# Substitutions in a minibinder against an archaeal aspartic protease

The target is a clan AA aspartic protease from Archaea, or possibly one domain of it.

Target sequence: MNPYFLDDIPVLEVIIKNPVMNKVFPSEGTVIAILDTGFEGFLLIPEDVFKQLSFDELSLEQRELILANSLSIRSTGTFGEVVIPSLKNRFDGFIETIKGIEEIVVGTELIEKLRLTLDYCTRRIEVKSCKEV

Starting binder sequence: NEERAYRFARQLYLALKEGTDFETLERYIRKFYFSEEEIERIIEDARELGVSEEDAEEILEILEKNYEENQ

A model of the two together, with the target as the first chain:
């Protein structure tokens, strides 16, 4: 349940919720999300996950995401919840999708609410809520 | 505008149909800013969609409280 490296990629196990429509993903257990300090959003999810959570039934907003190569793409999103079981905590934020994305990505809008230690020397990740310090 | 208000009223109707409580709805509503005119339209549309008068009054109170807090 704690964060870990998967093939040199830091990951976090999460549960994604649409509390307004009473939907949860995955239906049991957790899903792996990539920790990406280069993504300036809260949570990026695949289109099929977005639809499965009924986020497309809520008020949708579009955002412009700037890629590392300075290209921009449009995302579509709405507000939802991310549960991090290893922290026994949940976080509200903007959950968005982009065509062709197959991974779940945690960005700086969520990471900034955490104390995150990435130790490549020992291959350990530690995560704490900011209030637990 | 009228389209924005209708879409929001539909979301509230669907959420209430799913049994979503008002504490959860209030958290969702607080993510948005509506004018007084939009609030009136949301409530009208919610009633037309089938939201009970009791539920519509609770939603109105939440919307008005949120409006006042953002002045």
């Amino acid at each position: 349940m704690n964060p870990y490296f998967l093939d040199d990629i830091p990951v976090l196990e999460v549960i994604i919720k649409n509390p307004v429509m009473n939907k949860v993903f995955p239906s049991e257990g957790t899903v792996i999300a990539i920790l990406d300090t280069g993504f300036e959003g809260f949570l990026l999810i695949p289109e099929d996950v977005f639809k499965q959570l009924s986020f497309d039934e809520l008020s949708l907003e579009q955002r412009e995401l700037i890629l590392a190569n300075s290209l921009s793409i449009r995302s579509t999103g709405t507000f939802g919840e991310v549960v991090i079981p290893s922290l026994k905590n949940r976080f509200d934020g903007f959950i968005e999708t982009i065509k062709g994305i197959e991974e779940i990505v945690v960005g700086t809008e969520l990471i900034e609410k955490l104390r995150l230690t990435l130790d490549y020397c020992t291959r350990r990740i530690e995560v704490k809520s900011c209030k637990e310090v | 505008n009228e389209e924005r208000a209708y879409r929001f009223a539909r979301q509230l109707y669907l959420a209430l149909k799913e049994g979503t409580d008002f504490e959860t709805l209030e958290r969702y509503i607080r993510k948005f800013y509506f004018s007084e005119e939009e609030i009136e339209r949301i409530i009208e549309d919610a009633r037309e969609l089938g939201v009970s008068e009791e539920d519509a009054e609770e939603i109105l109170e939440i919307l008005e409280k949120n409006y006042e807090e953002n002045q």

All structures and binding effects described here are model predictions, and none is an experimental finding.

## Helix 1 and the loop after helix 2

How should we classify the effect of F8T/F32H on affinity: enhancing, neutral or detrimental? Detrimental, the model predicts. The binder trades two phenylalanines, in helix 1 and in the loop after helix 2, for smaller, more polar residues. Neither version has a reliable placement on the target, so contacts cannot explain the result. The starting design remains the parent, the best design so far and the one on which the next step builds.

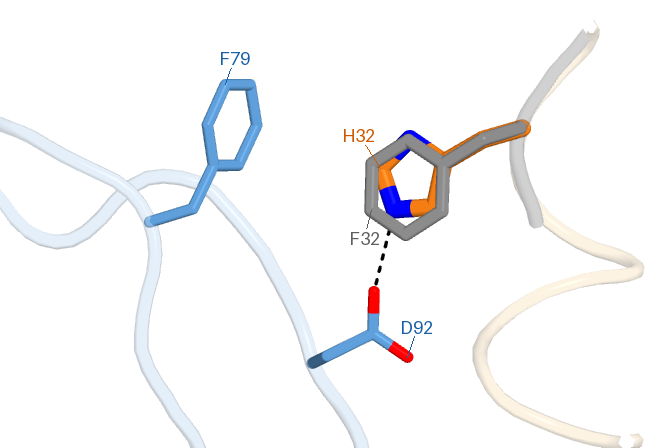
F32H near target Phe79 and Asp92, with the old binder laid onto the new pose, the old side chain in gray, the new one in orange and target residues in blue. Each close-up shows one of several predicted models, with close polar atoms joined by dashes; only those that persist from model to model count as bonds in the text.

Would E18N/F32M disrupt binding to the target? Yes, predicted binding suffers. The binder loses a negative charge in helix 1, and its loop exchanges an aromatic ring for a flexible, nonpolar chain. The docking is still uncertain, and we cannot tell which substitution is responsible. The parent stays.

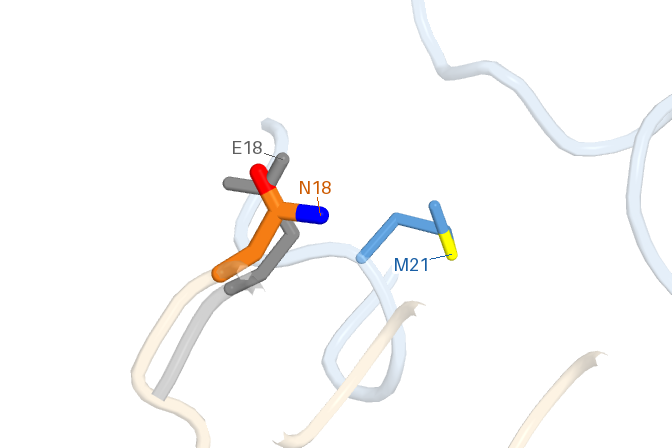
The E18N site with target Met21.

Relative to the parent, is A15M/F32M a tighter or a looser binder? Looser, by prediction. The same loop methionine now comes with a longer side chain in place of Ala15 in helix 1. This pair is also dropped, with no trustworthy contacts to interpret. Methionine at 32 is common to both pairs, but it has not been tested alone.

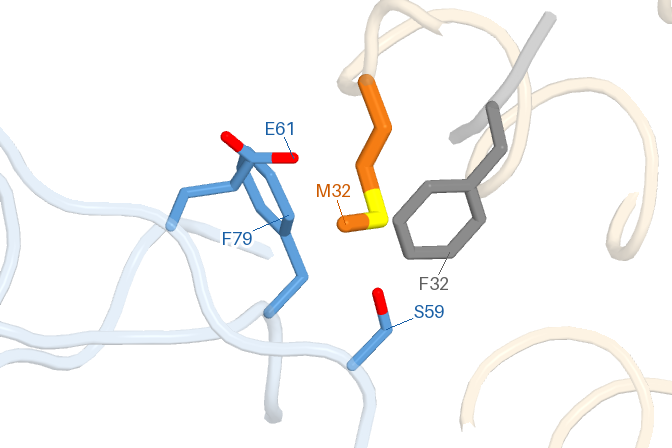
The F32M site with target Ser59, Glu61 and Phe79.

What does Q11K do to the interaction with the target? It loosens the modelled interaction. Lysine puts a long, positively charged side chain where helix 1 had a neutral amide. The binder still finds no convincing position, so the cause is unclear, and Gln11 stays.

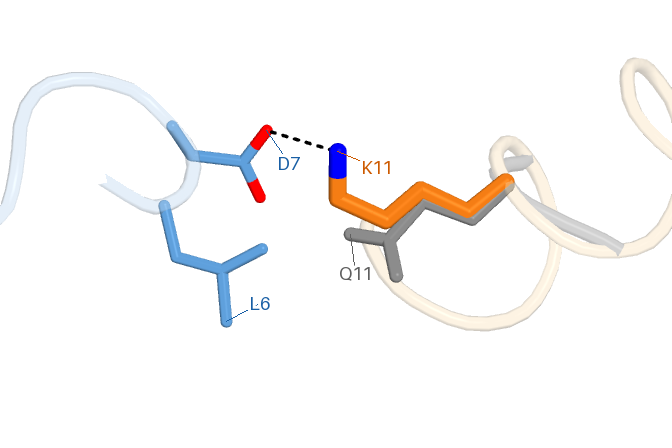
Q11K near target Leu6 and Asp7, with the old binder laid onto the new pose.

Does L14Y weaken or strengthen the association? It is predicted to weaken it. Tyrosine replaces a branched aliphatic side chain in helix 1 with a larger ring bearing a hydroxyl. No dependable structure shows why this is unfavorable, and the parent keeps Leu14.

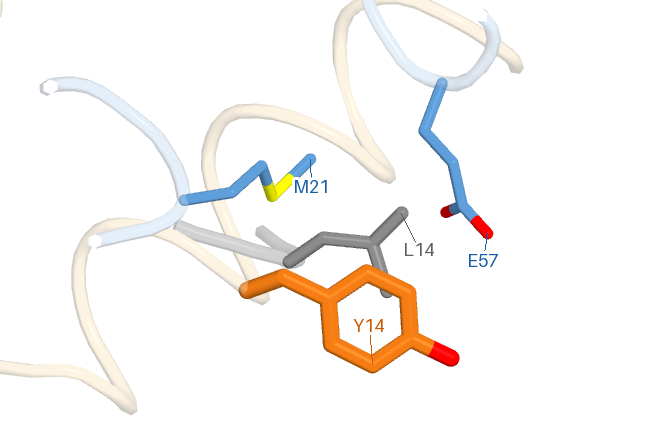
The L14Y site with target Met21 and Glu57.

## Positions along both helices and the loop

Is L14F/Y28W enhancing, neutral or detrimental? Detrimental to computed affinity. Both substitutions add aromatic bulk, one in helix 1 and one in helix 2. Large rings can bury a good deal of surface when a site has room for them, but here the binding mode remains unresolved. Neither is kept.

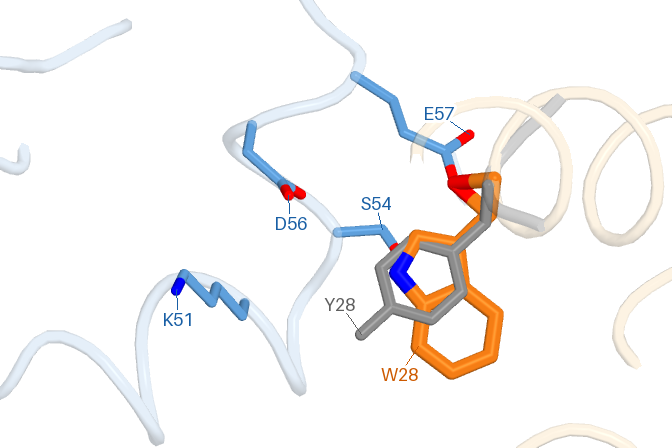
Y28W near target Lys51, Ser54, Asp56 and Glu57, with the old binder laid onto the new pose.

Would F32N disrupt binding? Yes, the model expects poorer binding. This step isolates the loop position, replacing its ring with a small polar amide. We might infer that the phenylalanine offers useful nonpolar surface, although no reliable contact yet supports that idea. Phe32 stays.

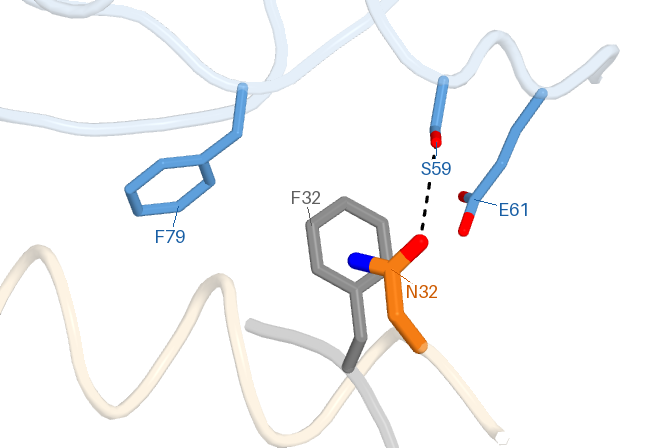
The F32N site with target Ser59, Glu61 and Phe79.

Is Q11S tighter or looser than the parent? Far tighter, in the prediction. The complex now takes on a well-defined arrangement, with binder Ser11 in helix 1 lying against target Leu58. Since glutamine and lysine are both long, a reasonable inference is that this position needs a short side chain to let the helix approach the target. The Q11S variant becomes the parent, and we have an interface to read.

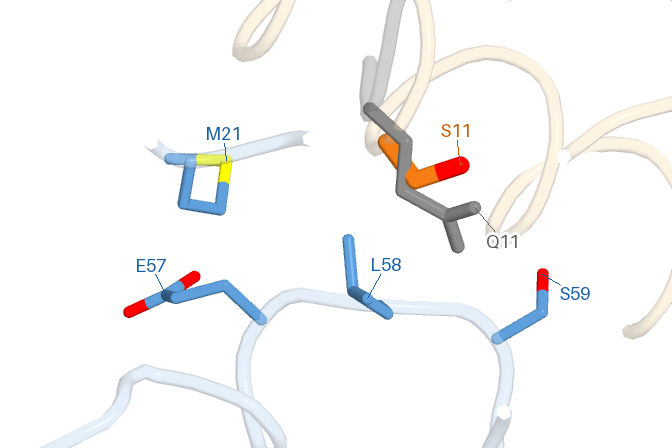
The Q11S site with target Met21, Glu57, Leu58 and Ser59.

## Facing the target's loops and short helix

What does T20L do to the interaction? It greatly loosens the predicted interaction. In the parent, Thr20 sits in the loop between the binder's first two helices, where it rests on target Val20 and hydrogen-bonds to that residue's backbone. With leucine, the model can no longer place the binder reliably. Leucine is larger and has no hydroxyl, so the likely cost is a lost hydrogen bond, a poorer fit or both. Thr20 is retained.

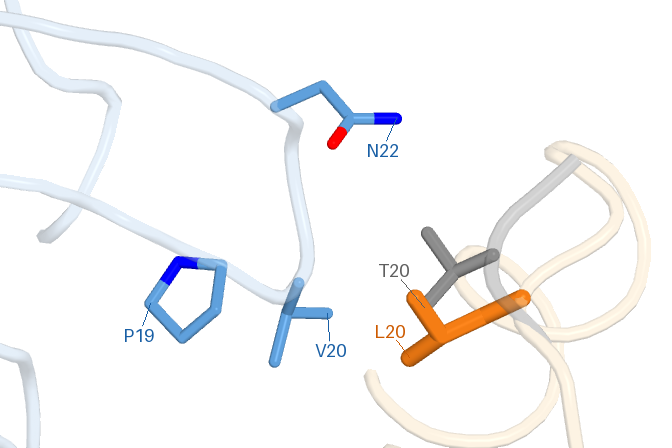
The T20L site with target Pro19, Val20 and Asn22.

Does A15Y weaken or strengthen the association? It weakens it severely, according to the model. Binder Ala15 in helix 1 only grazes target Val20 and Met21, and with tyrosine the defined binding mode disappears. A light contact can look like an invitation to add bulk, but this gap probably has no room for a ring. The parent keeps its alanine.

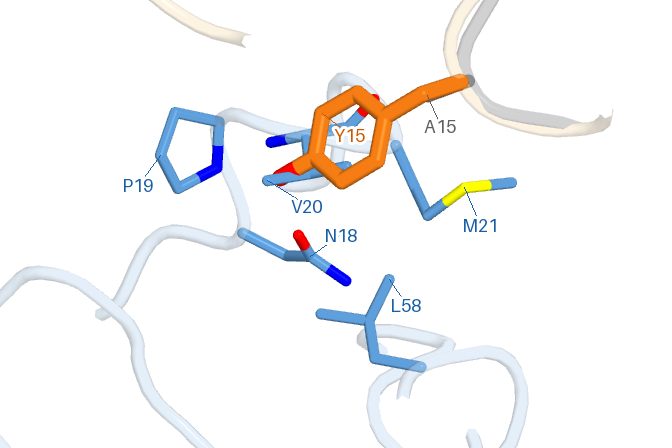
A15Y near target Asn18, Pro19, Val20, Met21 and Leu58, with the variant laid onto the parent's pose.

How does R7K/R10D affect affinity: is it enhancing, neutral or detrimental? Enhancing, as computed. Both positions lie in helix 1. Binder Arg7 hydrogen-bonds to the backbone of target Asp56 and Leu58 and leans on Leu60, whereas Lys7 keeps only the bond to Asp56. Binder Arg10 forms a salt bridge with target Glu57, whereas Asp10 has no stable partner on the target.

Why should giving up contacts help? One possibility lies elsewhere, since binder Arg27 is no longer close to the like charge of target Arg90. The contacts do not fully explain the gain, however, and neither substitution can take the credit alone. Both pass into the new parent.

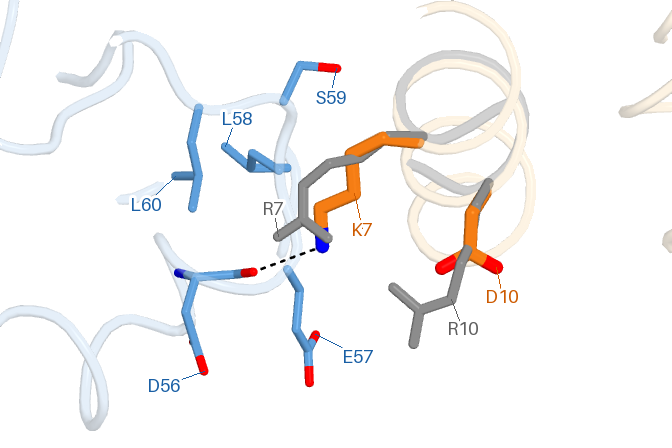
The R7K and R10D sites with target Asp56, Glu57, Leu58, Ser59 and Leu60.

## Helix 2 and its neighbors

Would T24V disrupt binding? No, predicted binding looks about the same. Binder Thr24 in helix 2 sits against target Pro19 and Val20, and valine does likewise. The two side chains have nearly the same shape, which suggests that fit matters more here than the hydroxyl. With no clear gain, the parent keeps Thr24.

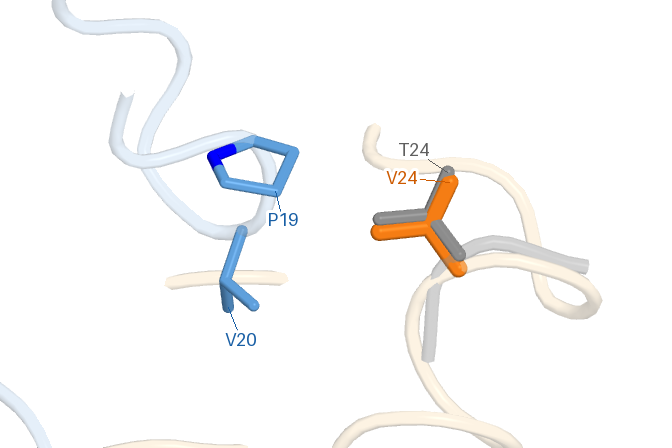
The T24V site with target Pro19 and Val20.

Compared with the parent, is T24W/R27K tighter or looser? Much looser, the model says. In helix 2, Trp24 keeps the contacts with target Pro19 and Val20 and also reaches Gly80. Binder Arg27 forms salt bridges with both Glu81 and Asp92 on the target's strands, but Lys27 holds only Asp92. Elsewhere, the backbone of binder Glu18 gains a hydrogen bond to target Asn22.

Arginine's broad, charged head can span two acids more easily than lysine's single amino group, so the missing bridge is a plausible cost. The bulky tryptophan may also strain the fit. We cannot separate these effects, and the pair is discarded despite its new contacts.

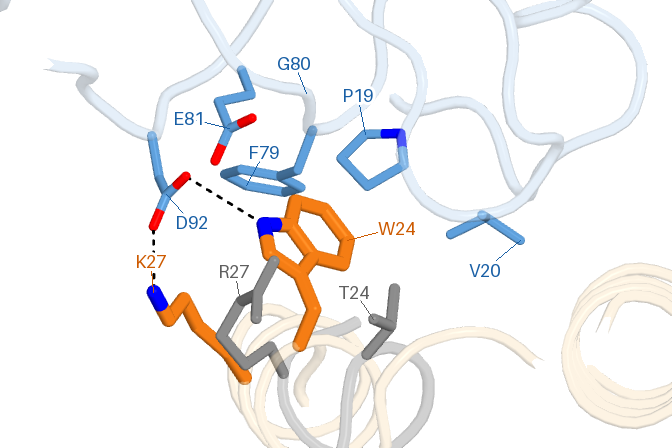
The T24W and R27K sites with target Pro19, Val20, Phe79, Gly80, Glu81 and Asp92.

What does L14A/F32L do to the interaction? It sharply loosens the modelled interaction. In the parent, Leu14 in helix 1 touches target Met21 and Glu57, while Phe32 in the loop covers target Ser59, Glu61 and Phe79. Once both are made smaller, the binder has no dependable placement. Lost packing is a sensible inference, though either site could be responsible, and both original residues stay.

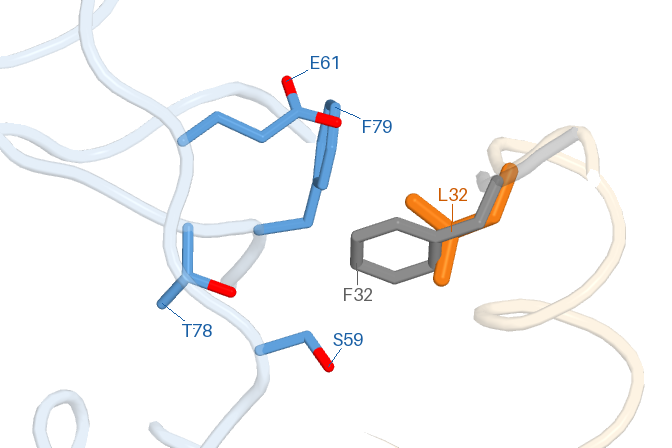
F32L near target Ser59, Glu61, Thr78 and Phe79, with the variant laid onto the parent's pose.

Does K7E/T20M weaken or strengthen the association? It is expected to weaken it greatly. The parent's Lys7 and Thr20 hydrogen-bond to the target backbone at Asp56 and Val20 respectively, and the variant has no well-defined complex. Glutamate cannot donate a hydrogen bond as lysine does, and it brings negative charge toward target Asp56 and Glu57. Methionine, like the leucine tried earlier, lacks threonine's hydroxyl. Either could account for the loss, and the parent is unchanged.

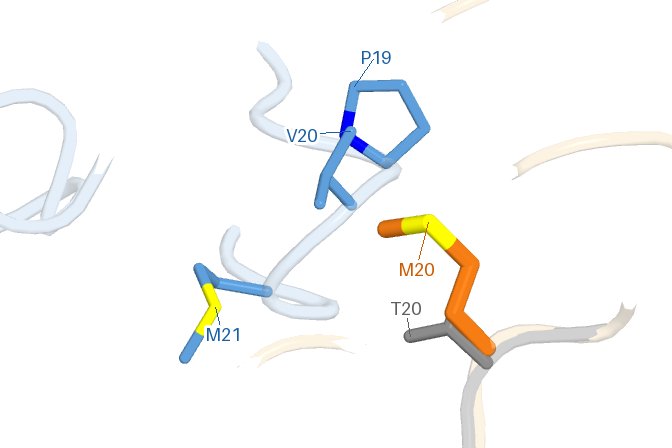
T20M near target Pro19, Val20 and Met21, with the variant laid onto the parent's pose.

## Around target Ser59 and Phe79

Would you classify F8M as enhancing, neutral or detrimental? Enhancing, by prediction. Position 8 in helix 1 hydrogen-bonds to target Ser59 through its own backbone, whichever side chain it carries. The differences appear around it: binder Lys7 now meets target Leu58, Ala15 settles onto Val20, and Arg27 lies against Phe79. Meanwhile, binder Leu14 leaves target Glu57, and Phe32 leaves Phe79.

Flexible methionine may let the helices seat themselves a little differently while keeping the position nonpolar. That is an inference, since the direct contact is unchanged. Met8 is carried into the new parent.

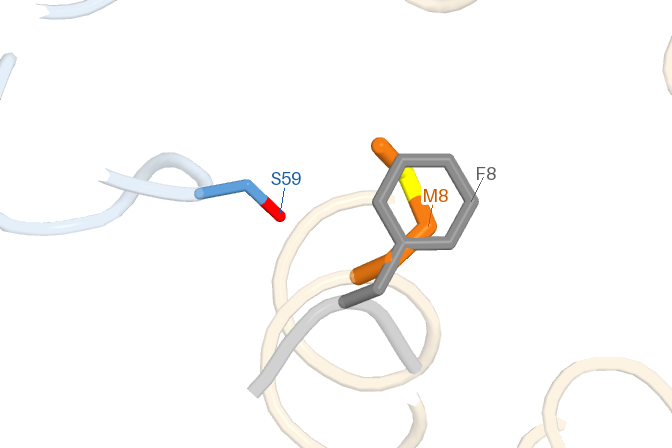
The F8M site with target Ser59.

Would K31I disrupt binding? No, computed binding is essentially undisturbed. Binder Lys31 in helix 2 lies across target Phe79, Asp92 and Gly93, while isoleucine touches Thr78 and Phe79. Binder Tyr28 also loses a hydrogen bond to target Ser59. Both side chains at 31 offer hydrocarbon surface to Phe79, which may be why the charge seems dispensable. The parent keeps Lys31.

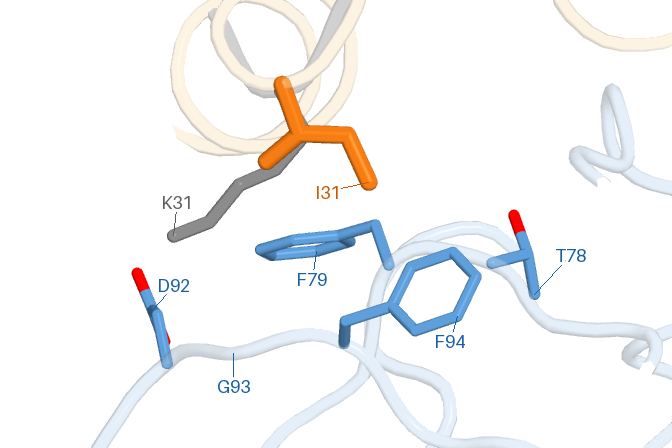
The K31I site with target Thr78, Phe79, Asp92, Gly93 and Phe94.

## What this target favors

The best design overall carries R7K/F8M/R10D/Q11S. It has a confidently modelled interface and is predicted to bind far better than the starting design.

Final binder sequence: NEERAYKMADSLYLALKEGTDFETLERYIRKFYFSEEEIERIIEDARELGVSEEDAEEILEILEKNYEENQ

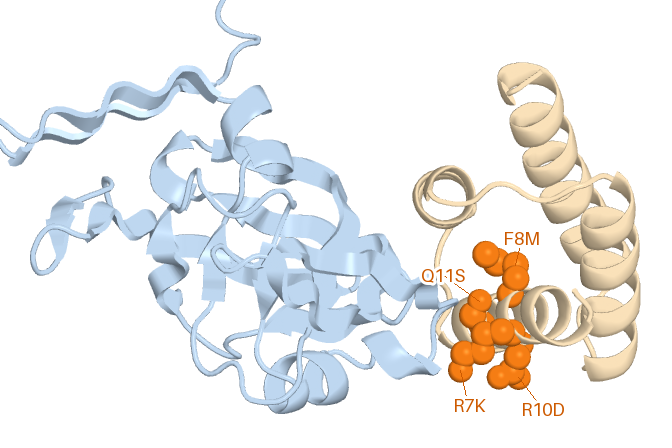
The whole final complex, with the target in pale blue, the binder in pale orange and the side chains that differ from the start as orange spheres.

Along binder helix 1, the predictions favor small residues where the approach is close: Ser11 against target Leu58 and Ala15 against target Val20. They prefer methionine to phenylalanine at 8 and retain Leu14 on target Met21. Binder Lys7 donates a hydrogen bond to the backbone of target Asp56, and Arg4 pairs with target Glu61. Asp10 is supported only as part of a pair with Lys7.

In the connecting loop, the model favors Thr20, which both packs against and hydrogen-bonds to target Val20. In helix 2, a compact threonine or valine at 24 suits target Pro19 and Val20. Binder Arg27 bridges target Glu81 and Asp92, although in the final model it is again near target Arg90. Binder Tyr28, never substituted alone, contacts target Val20, Leu58 and Phe79 and hydrogen-bonds to Ser59. Position 31 accepts lysine or isoleucine against target Phe79, and Phe32 supplies a ring against target Ser59 and Glu61.

The predictions argue against long side chains at 11, tyrosine at 14 or 15, a larger nonpolar residue at 20 and a small polar one at 32. With less certainty, because these substitutions came in pairs, they also discourage an acid at 7, alanine at 14, tryptophan at 24 and lysine at 27. Overall, they favor a close fit around target Val20, Leu58 and Phe79, supported by hydrogen bonds to the target's backbone.